Scientist: The target is a UviB-like protein, or possibly one domain of it, and the binder is a 94-residue minibinder.

Target: MDEMIRAALSQGLGYGMFACLLVYVLRTTGIREANYQNLLDKMTDKFNIVEDIKEDVKEIKREIERK

Starting binder: NDDDEEVDERIQEAADTVSRRIDIAIAGFYEQIREIRRLGRAAIEEGASEETREAIVSLLENAFTSLLVKVGVPLAYLADSIQEILEEAEEEND

Backbone model:
Amino acid sequence: MDEMIRAALSQGLGYGMFACLLVYVLRTTGIREANYQNLLDKMTDKFNIVEDIKEDVKEIKREIERK
Amino acid sequence: NDDDEEVDERIQEAADTVSRRIDIAIAGFYEQIREIRRLGRAAIEEGASEETREAIVSLLENAFTSLLVKVGVPLAYLADSIQEILEEAEEEND
Repeated sequence: MDEMIRAALSQGLGYGMFACLLVYVLRTTGIREANYQNLLDKMTDKFNIVEDIKEDVKEIKREIERK
Repeated sequence: NDDDEEVDERIQEAADTVSRRIDIAIAGFYEQIREIRRLGRAAIEEGASEETREAIVSLLENAFTSLLVKVGVPLAYLADSIQEILEEAEEEND
């Protein structure tokens, strides 16, 4: 359980590192703008879904906890 | 030109593969949530103890932690794959 909690705390850093690495790589390689924007949009959609899920988890937690 | 299109296609294919893995992880998480909410509703209806409710919340937190790992690992793999694809293209031009 402690290892899973530690992993959860570091996942925000993992997402940030991926975003920075992706932007860095795309800027330095000359990948066409349309392809890079499509990749970035697709991955941004996943981040937004995970953030929505995070909020849903908080709400479900409140529902299960009394008052 | 043609090499650039091949690189773009390899990167897009890697991104599509990772996207499908993340979608599967998200779908699996919603299945877990459906069951955890059922347990939570039953616990509330039965007047379950605070300890029982905390155990159900722990199941929820563990499921979310598992989701974060199942999303984060493929994303790290994608970043590494993109770097490898670009490095291979650089070597080919030498």

Where do they meet?

Colleague: Two binder helices lie along a mostly helical site on the target, where hydrophobic side chains are interspersed with charged ones. All structures here are models, and their effects on binding are computed, not measured. Each design is compared with the reference, the best one so far.

Scientist: Do A15G, R37A and L75A strengthen the binder's hold?

Colleague: No, predicted binding stays roughly where it was. Ala37 gives up packing on the target's Ile60 and a salt bridge to its Glu63. Position 75 keeps only Phe47 of three target aromatics, and Gly15 grazes the target's Leu39. New packing by the binder's Ile22 and Val71 may compensate.

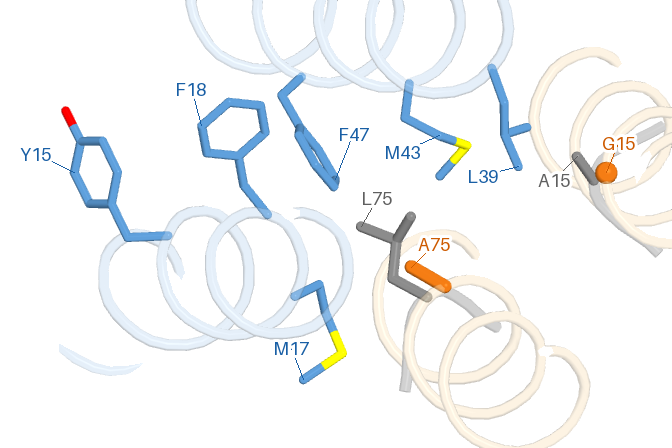
L75A and A15G near the target's Tyr15, Phe18, Leu39 and Phe47, with old side chains gray, new ones orange and target residues blue. Each close-up shows one of several predicted models, with close polar atoms joined by dashes; the text follows the consensus of the predictions, so the two can differ.

Scientist: Would I36Y, R37N and L68F hurt?

Colleague: Yes, they're predicted to hurt badly, and no reliable complex emerges. The binder's Leu68 normally rests against the target's Ala8 and Gln11, and its Ile36 just reaches the target's Ile64. Since Arg37 could be spared before, crowding by the two new rings is a possible cause.

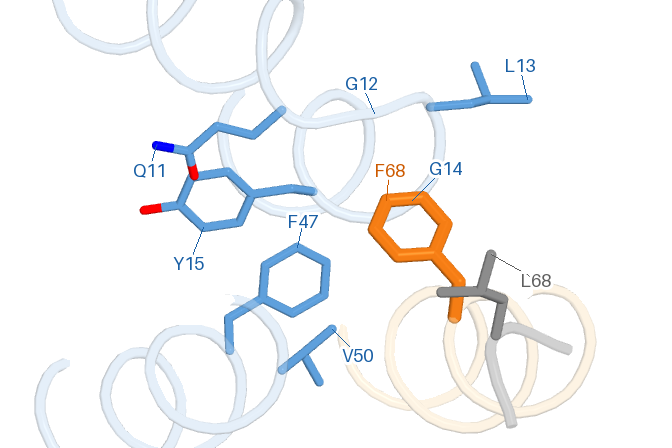
L68F beside the target's Gln11, Gly12 and Tyr15.

Scientist: What's your verdict on R53H, I56K and L67Q: help, hindrance or neither?

Colleague: A major predicted hindrance, with no dependable pose. In the reference, the binder's Arg53 hydrogen-bonds to the backbone of the target's Ile64, its Ile56 brushes that residue, and its Leu67 packs against the target's Ile53. Histidine has less reach, and the other substitutions put polar groups by hydrophobic surfaces, so any could contribute.

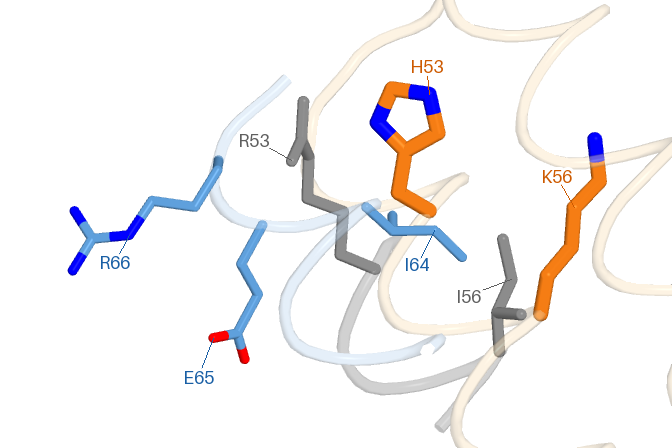
R53H and I56K near the target's Ile64, Glu65 and Arg66.

Scientist: Is it true that the design with E5A, F29L and L60A binds more poorly than the reference?

Colleague: Yes, in the prediction. The binder's Leu60 covers the target's Val57, Ile60 and Lys61, whereas alanine hardly reaches Val57. Leu29 keeps the target's Ile53 but loses Val57 too, so that patch probably ends up underpacked. The binder's Glu5 had little contact to lose.

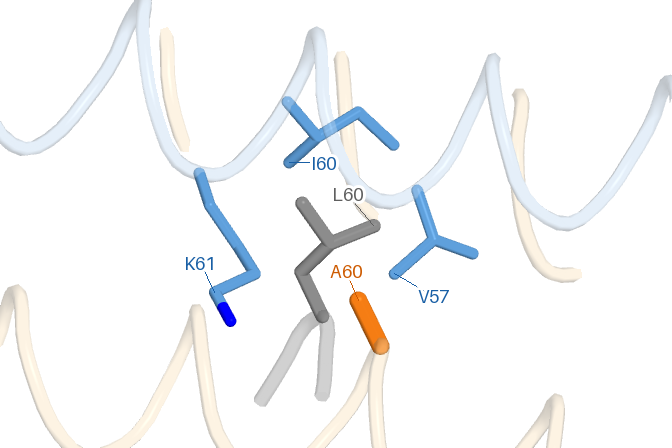
L60A facing the target's Val57, Ile60 and Lys61.

Scientist: Do I11V, I36V and R37G tighten the grip?

Colleague: No, modelled binding gets weaker. Val11 finds the target's Tyr36, but Val36 and Gly37 have no lasting contact, and the binder's Phe29 and Ile33 lose the target's Val57 and Ile60. Glycine may loosen the helix in a way alanine at 37 doesn't.

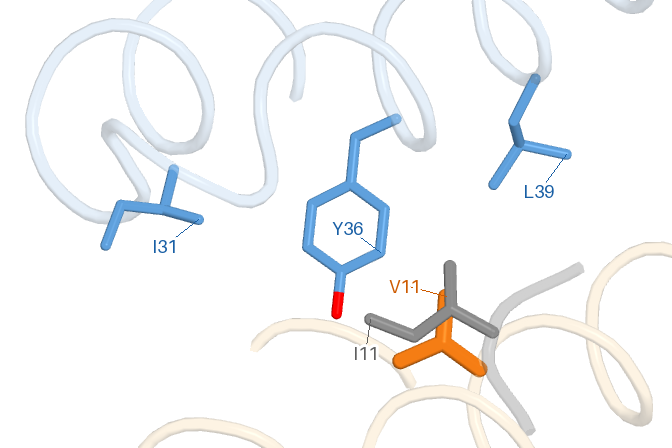
I11V among the target's Ile31, Tyr36 and Leu39.

Scientist: Would S19A, T65E and V69D do harm?

Colleague: No, likely no real effect in the model. Ala19 drops a hydrogen bond to the target's Lys46, Glu65 leaves the target's Met4, and Asp69 loses only glancing contacts. Those interactions appear to be peripheral.

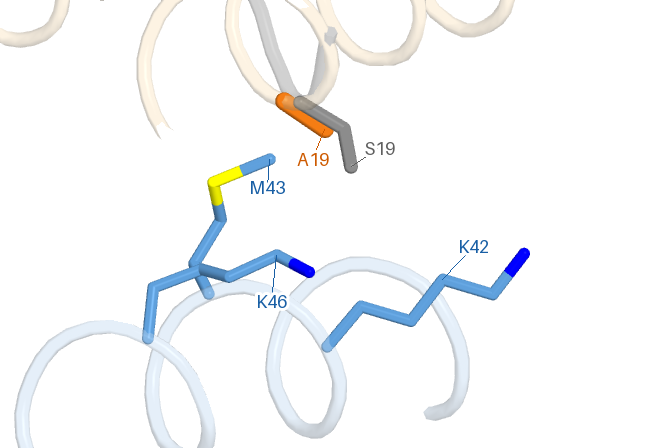
S19A beside the target's Lys42, Met43 and Lys46.

Scientist: How do you judge R37L, R53Y and V71Q?

Colleague: A severe hindrance by prediction, leaving the placement uncertain. The binder again loses Arg53, its link to the target's backbone, along with Arg37's salt bridge. Polar glutamine also replaces a valine tucked against the target's Tyr15 and Val50. I can't separate their effects.

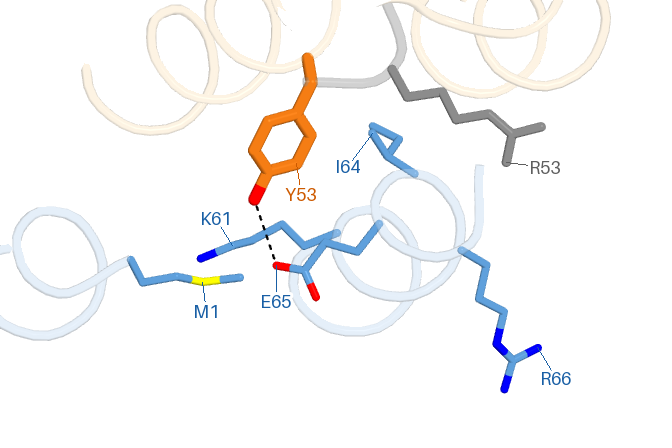
R53Y near the target's Ile64, Glu65 and Arg66.

Scientist: Is binding poorer with D8M, D23E and V71T?

Colleague: Yes, it's expected to be. Met8 packs against the target's Asn35 and Tyr36 but forfeits aspartate's hydrogen bond to Asn35 and salt bridge to Arg32. Thr71 hydrogen-bonds to the target's Tyr15 yet loses its Val50. Glu23 preserves the salt bridge to the target's Lys46, so I suspect the other two.

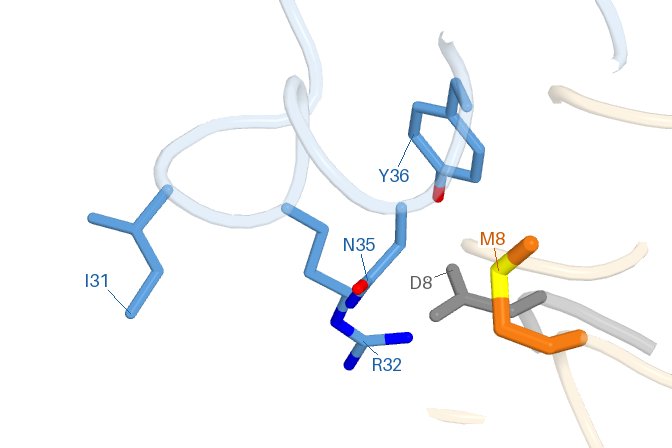
D8M beside the target's Arg32, Asn35 and Tyr36.

Scientist: Do D8V, Y30W and R53Y strengthen binding?

Colleague: No, predicted binding is far weaker, without a trustworthy pose. Valine can't make Asp8's polar contacts, and tryptophan adds bulk where the binder's Tyr30 meets the target's Ile53. Replacing the binder's Arg53 once more accompanies a collapse, though never on its own.

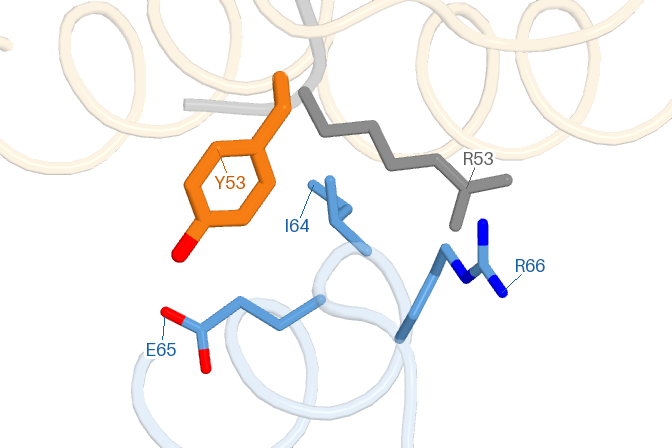
R53Y near the target's Ile64, Glu65 and Arg66, with the variant laid onto the reference's pose.

Scientist: Would E50D, L75S and A79L hurt?

Colleague: No, they're predicted to help, and this design becomes the reference. Ser75 withdraws from the target's Tyr15 and Phe18, while Leu79 packs against its Phe18 and Leu22. Moving the bulk one helical turn along may suit that hydrophobic surface. Asp50 only skims the target's Lys67, but the binder's Arg53 gains a hydrogen bond to the backbone of the target's Arg66.

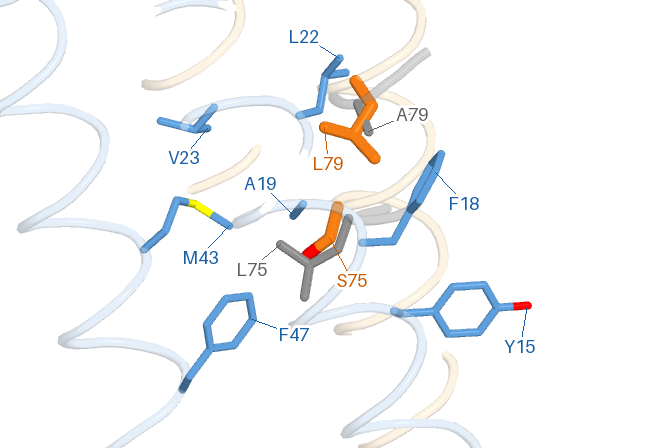
L75S and A79L by the target's Phe18, Leu22 and Phe47.

Scientist: Your verdict on S19N, E61A and L67P?

Colleague: A large computed hindrance, with no convincing complex. Proline probably disrupts the binder's second helix just where Leu67 meets the target's Ile53. The design also removes Glu61's salt bridge to the target's Lys61 and replaces the serine bonded to the target's Lys46.

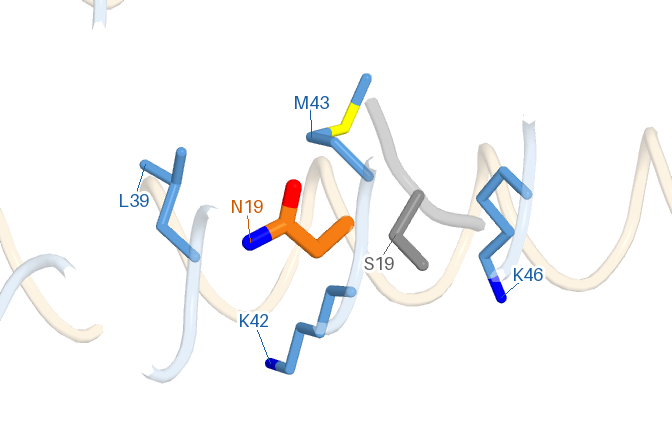
S19N near the target's Lys42, Met43 and Lys46, with the variant superimposed on the reference's pose.

Scientist: Am I right that E61D with F64L binds more poorly?

Colleague: No, predicted binding is comparable, so the reference stands. Asp61 still pairs with the target's Lys61. Leu64 keeps the target's Val57 but releases its Ile53 and Lys54, and the binder's Leu68 picks up Lys54. A ring seems optional at 64.

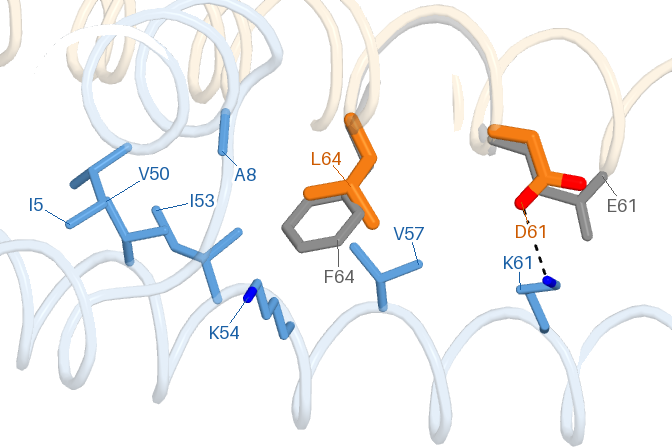
F64L and E61D along the target's Ile53, Lys54, Val57 and Lys61.

Scientist: Do I44V, S75L and L79V improve the hold?

Colleague: No, it stays about level in the model. Val44 settles against the target's Ile64, Leu75 against its Phe47, and Val79 trades its Phe18 for Leu21. The binder's Ala76 takes over that phenylalanine while its Val71 loses contacts, so the packing looks merely redistributed.

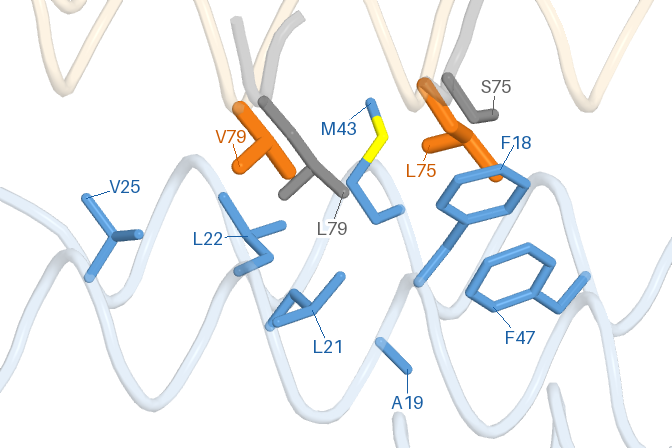
L79V and S75L by the target's Phe18, Leu21, Leu22 and Phe47.

Scientist: Would R37A, I44V and L86D be damaging?

Colleague: No, little change is predicted. Ala37 again sheds the contacts with the target's Ile60 and Glu63, suggesting they're dispensable. Val44 meets the target's Ile64, and Asp86 lies against its Thr29, replacing a leucine that by now scarcely touches the target.

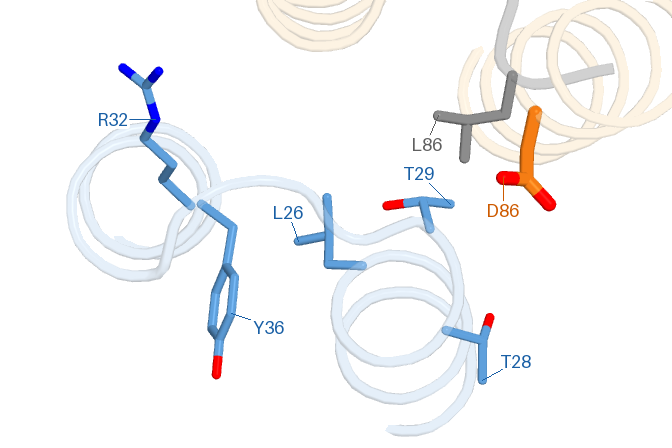
L86D near the target's Thr29, Arg32 and Tyr36.

Scientist: Are R53T, V57A and L60F a help, a hindrance or neither?

Colleague: A big predicted hindrance, and the pose becomes unreliable. In the reference, all three binder residues grip the target between its Val57 and Arg66. Threonine is probably too short for arginine's backbone bonds, alanine offers less surface, and phenylalanine may not fit leucine's space.

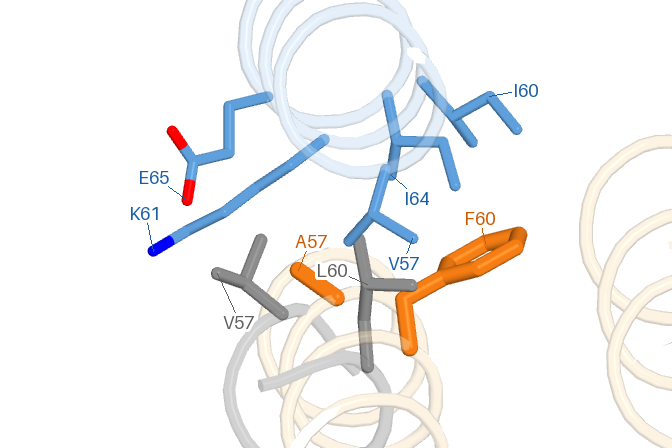
L60F and V57A against the target's Val57, Ile60, Lys61 and Ile64.

Scientist: Is it true that D8A, Y30R and E61L weaken binding?

Colleague: Yes, according to the model, and the binder shifts. Ala8 loses the target's Arg32 and Asn35, Leu61 can't form the salt bridge to its Lys61, and Arg30 leaves its Ile53. Losing polar anchors far apart may let the binder slide, despite new contacts from its Tyr77.

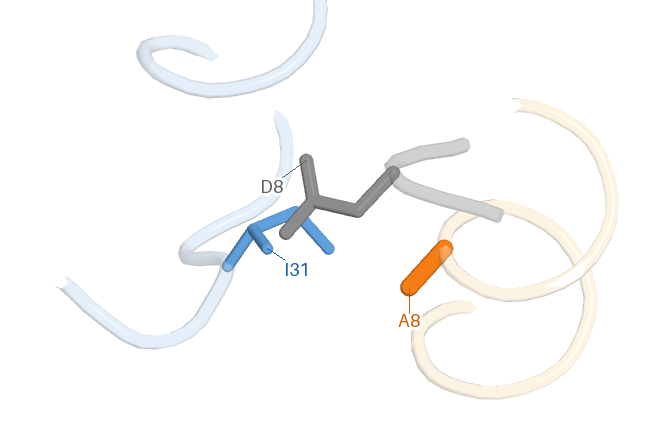
D8A near the target's Ile31, with the old binder laid onto the new pose.

Scientist: Do S19I, Y30K and L86N strengthen the interaction?

Colleague: Yes, predicted binding improves, making this the new reference. Ile19 trades serine's hydrogen bond for packing on the target's Lys42, Met43 and Lys46, plausibly because lysine's long carbon stem offers hydrophobic surface. Asn86 meets the target's Thr29. Lys30 has no stable contact and the binder's Asp16 loses its salt bridge, so the gain apparently survives both losses.

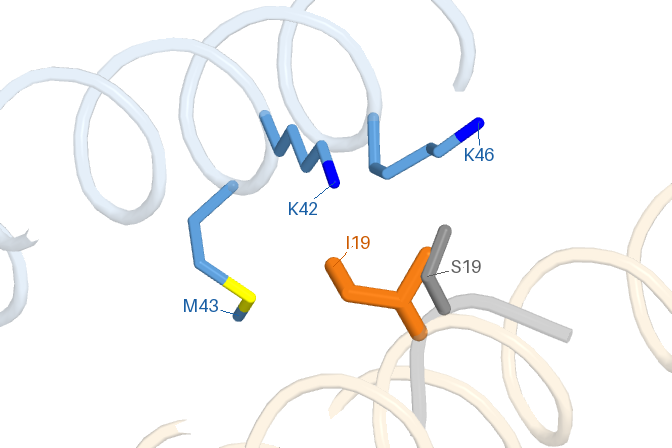
S19I against the target's Lys42, Met43 and Lys46.

Scientist: Would D8E and A15G hurt?

Colleague: No, the model says they should help, and both carry into the reference. Glu8 keeps the contacts with the target's Ile31 and Asn35 and adds a hydrogen bond to the backbone of its Arg32. Gly15 eases off the target's Leu39, while the binder's Val18 gains the target's Met43. Glutamate's extra reach is a plausible explanation, but glycine may contribute.

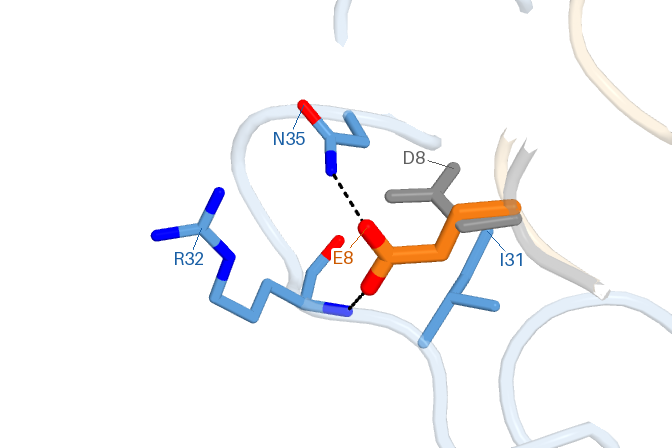
D8E beside the target's Ile31, Arg32 and Asn35.

Scientist: And your verdict on L60E, S75M and L78Y?

Colleague: A heavy predicted hindrance, with no credible pose. Glu60 puts a charge where leucine covers the target's Val57 and Ile60, and burying charge is costly. Met75 and Tyr78 also add bulk, near the target's Phe18 and Phe47 and its Leu39 and Met43 respectively.

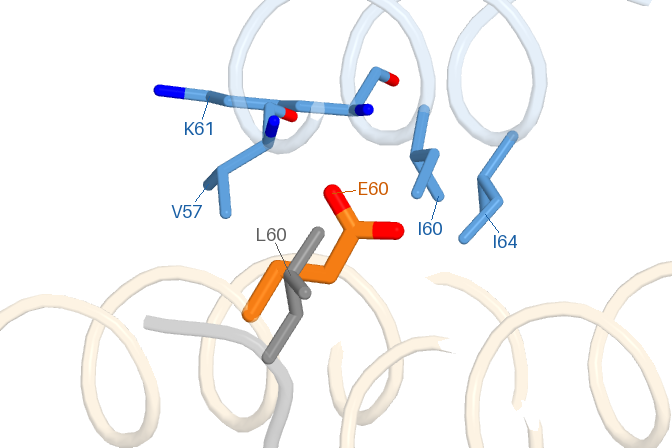
L60E facing the target's Val57, Ile60 and Lys61, with the variant overlaid on the reference's pose.

Scientist: Which design comes out best overall?

Colleague: The one carrying D8E, A15G, S19I, Y30K, E50D, L75S, A79L and L86N. It is predicted to bind far better than the start, with a confidently modelled interface.

Final binder: NDDDEEVEERIQEAGDTVIRRIDIAIAGFKEQIREIRRLGRAAIEEGASDETREAIVSLLENAFTSLLVKVGVPSAYLLDSIQEINEEAEEEND

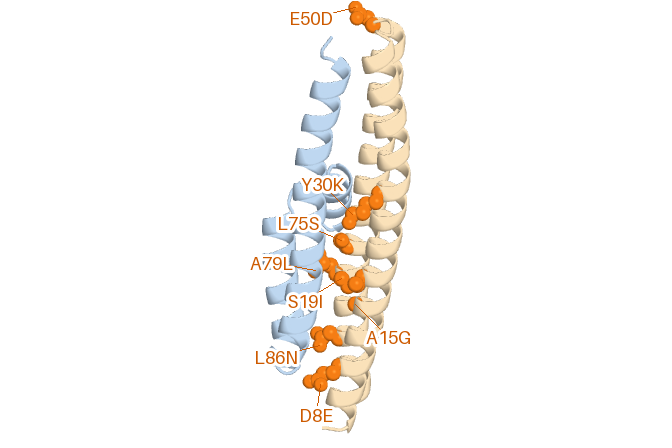
The whole final complex, with the target pale blue, the binder pale orange and side chains that differ from the start as orange spheres.

Scientist: So what does this target want from a binder?

Colleague: Substitutions always come in groups here, so single-position lessons are inferences. The predictions favor hydrophobic cover for the target's Ile53, Val57, Ile60 and Ile64, supplied by the binder's Phe29, Ile33, Val57, Leu60 and Leu67, with phenylalanine or leucine at 64. They also favor the binder's Val71 against the target's Phe47 and Val50, Ile19 against its Met43 and neighboring lysines, and Leu79 against its Phe18 and Leu22, paired with a small residue at 75.

The favored polar anchors on the binder are Arg53 and Glu8, both bonding to the target's backbone, and acidic residues at 23 and 61 for the target's Lys46 and Lys61. Binder positions 30, 37, 65, 69 and 86 look more forgiving. The predictions argue against replacing the binder's Arg53, resizing or charging its Leu60, making 8 nonpolar, making 67 or 71 polar, and putting proline inside the contacting helix.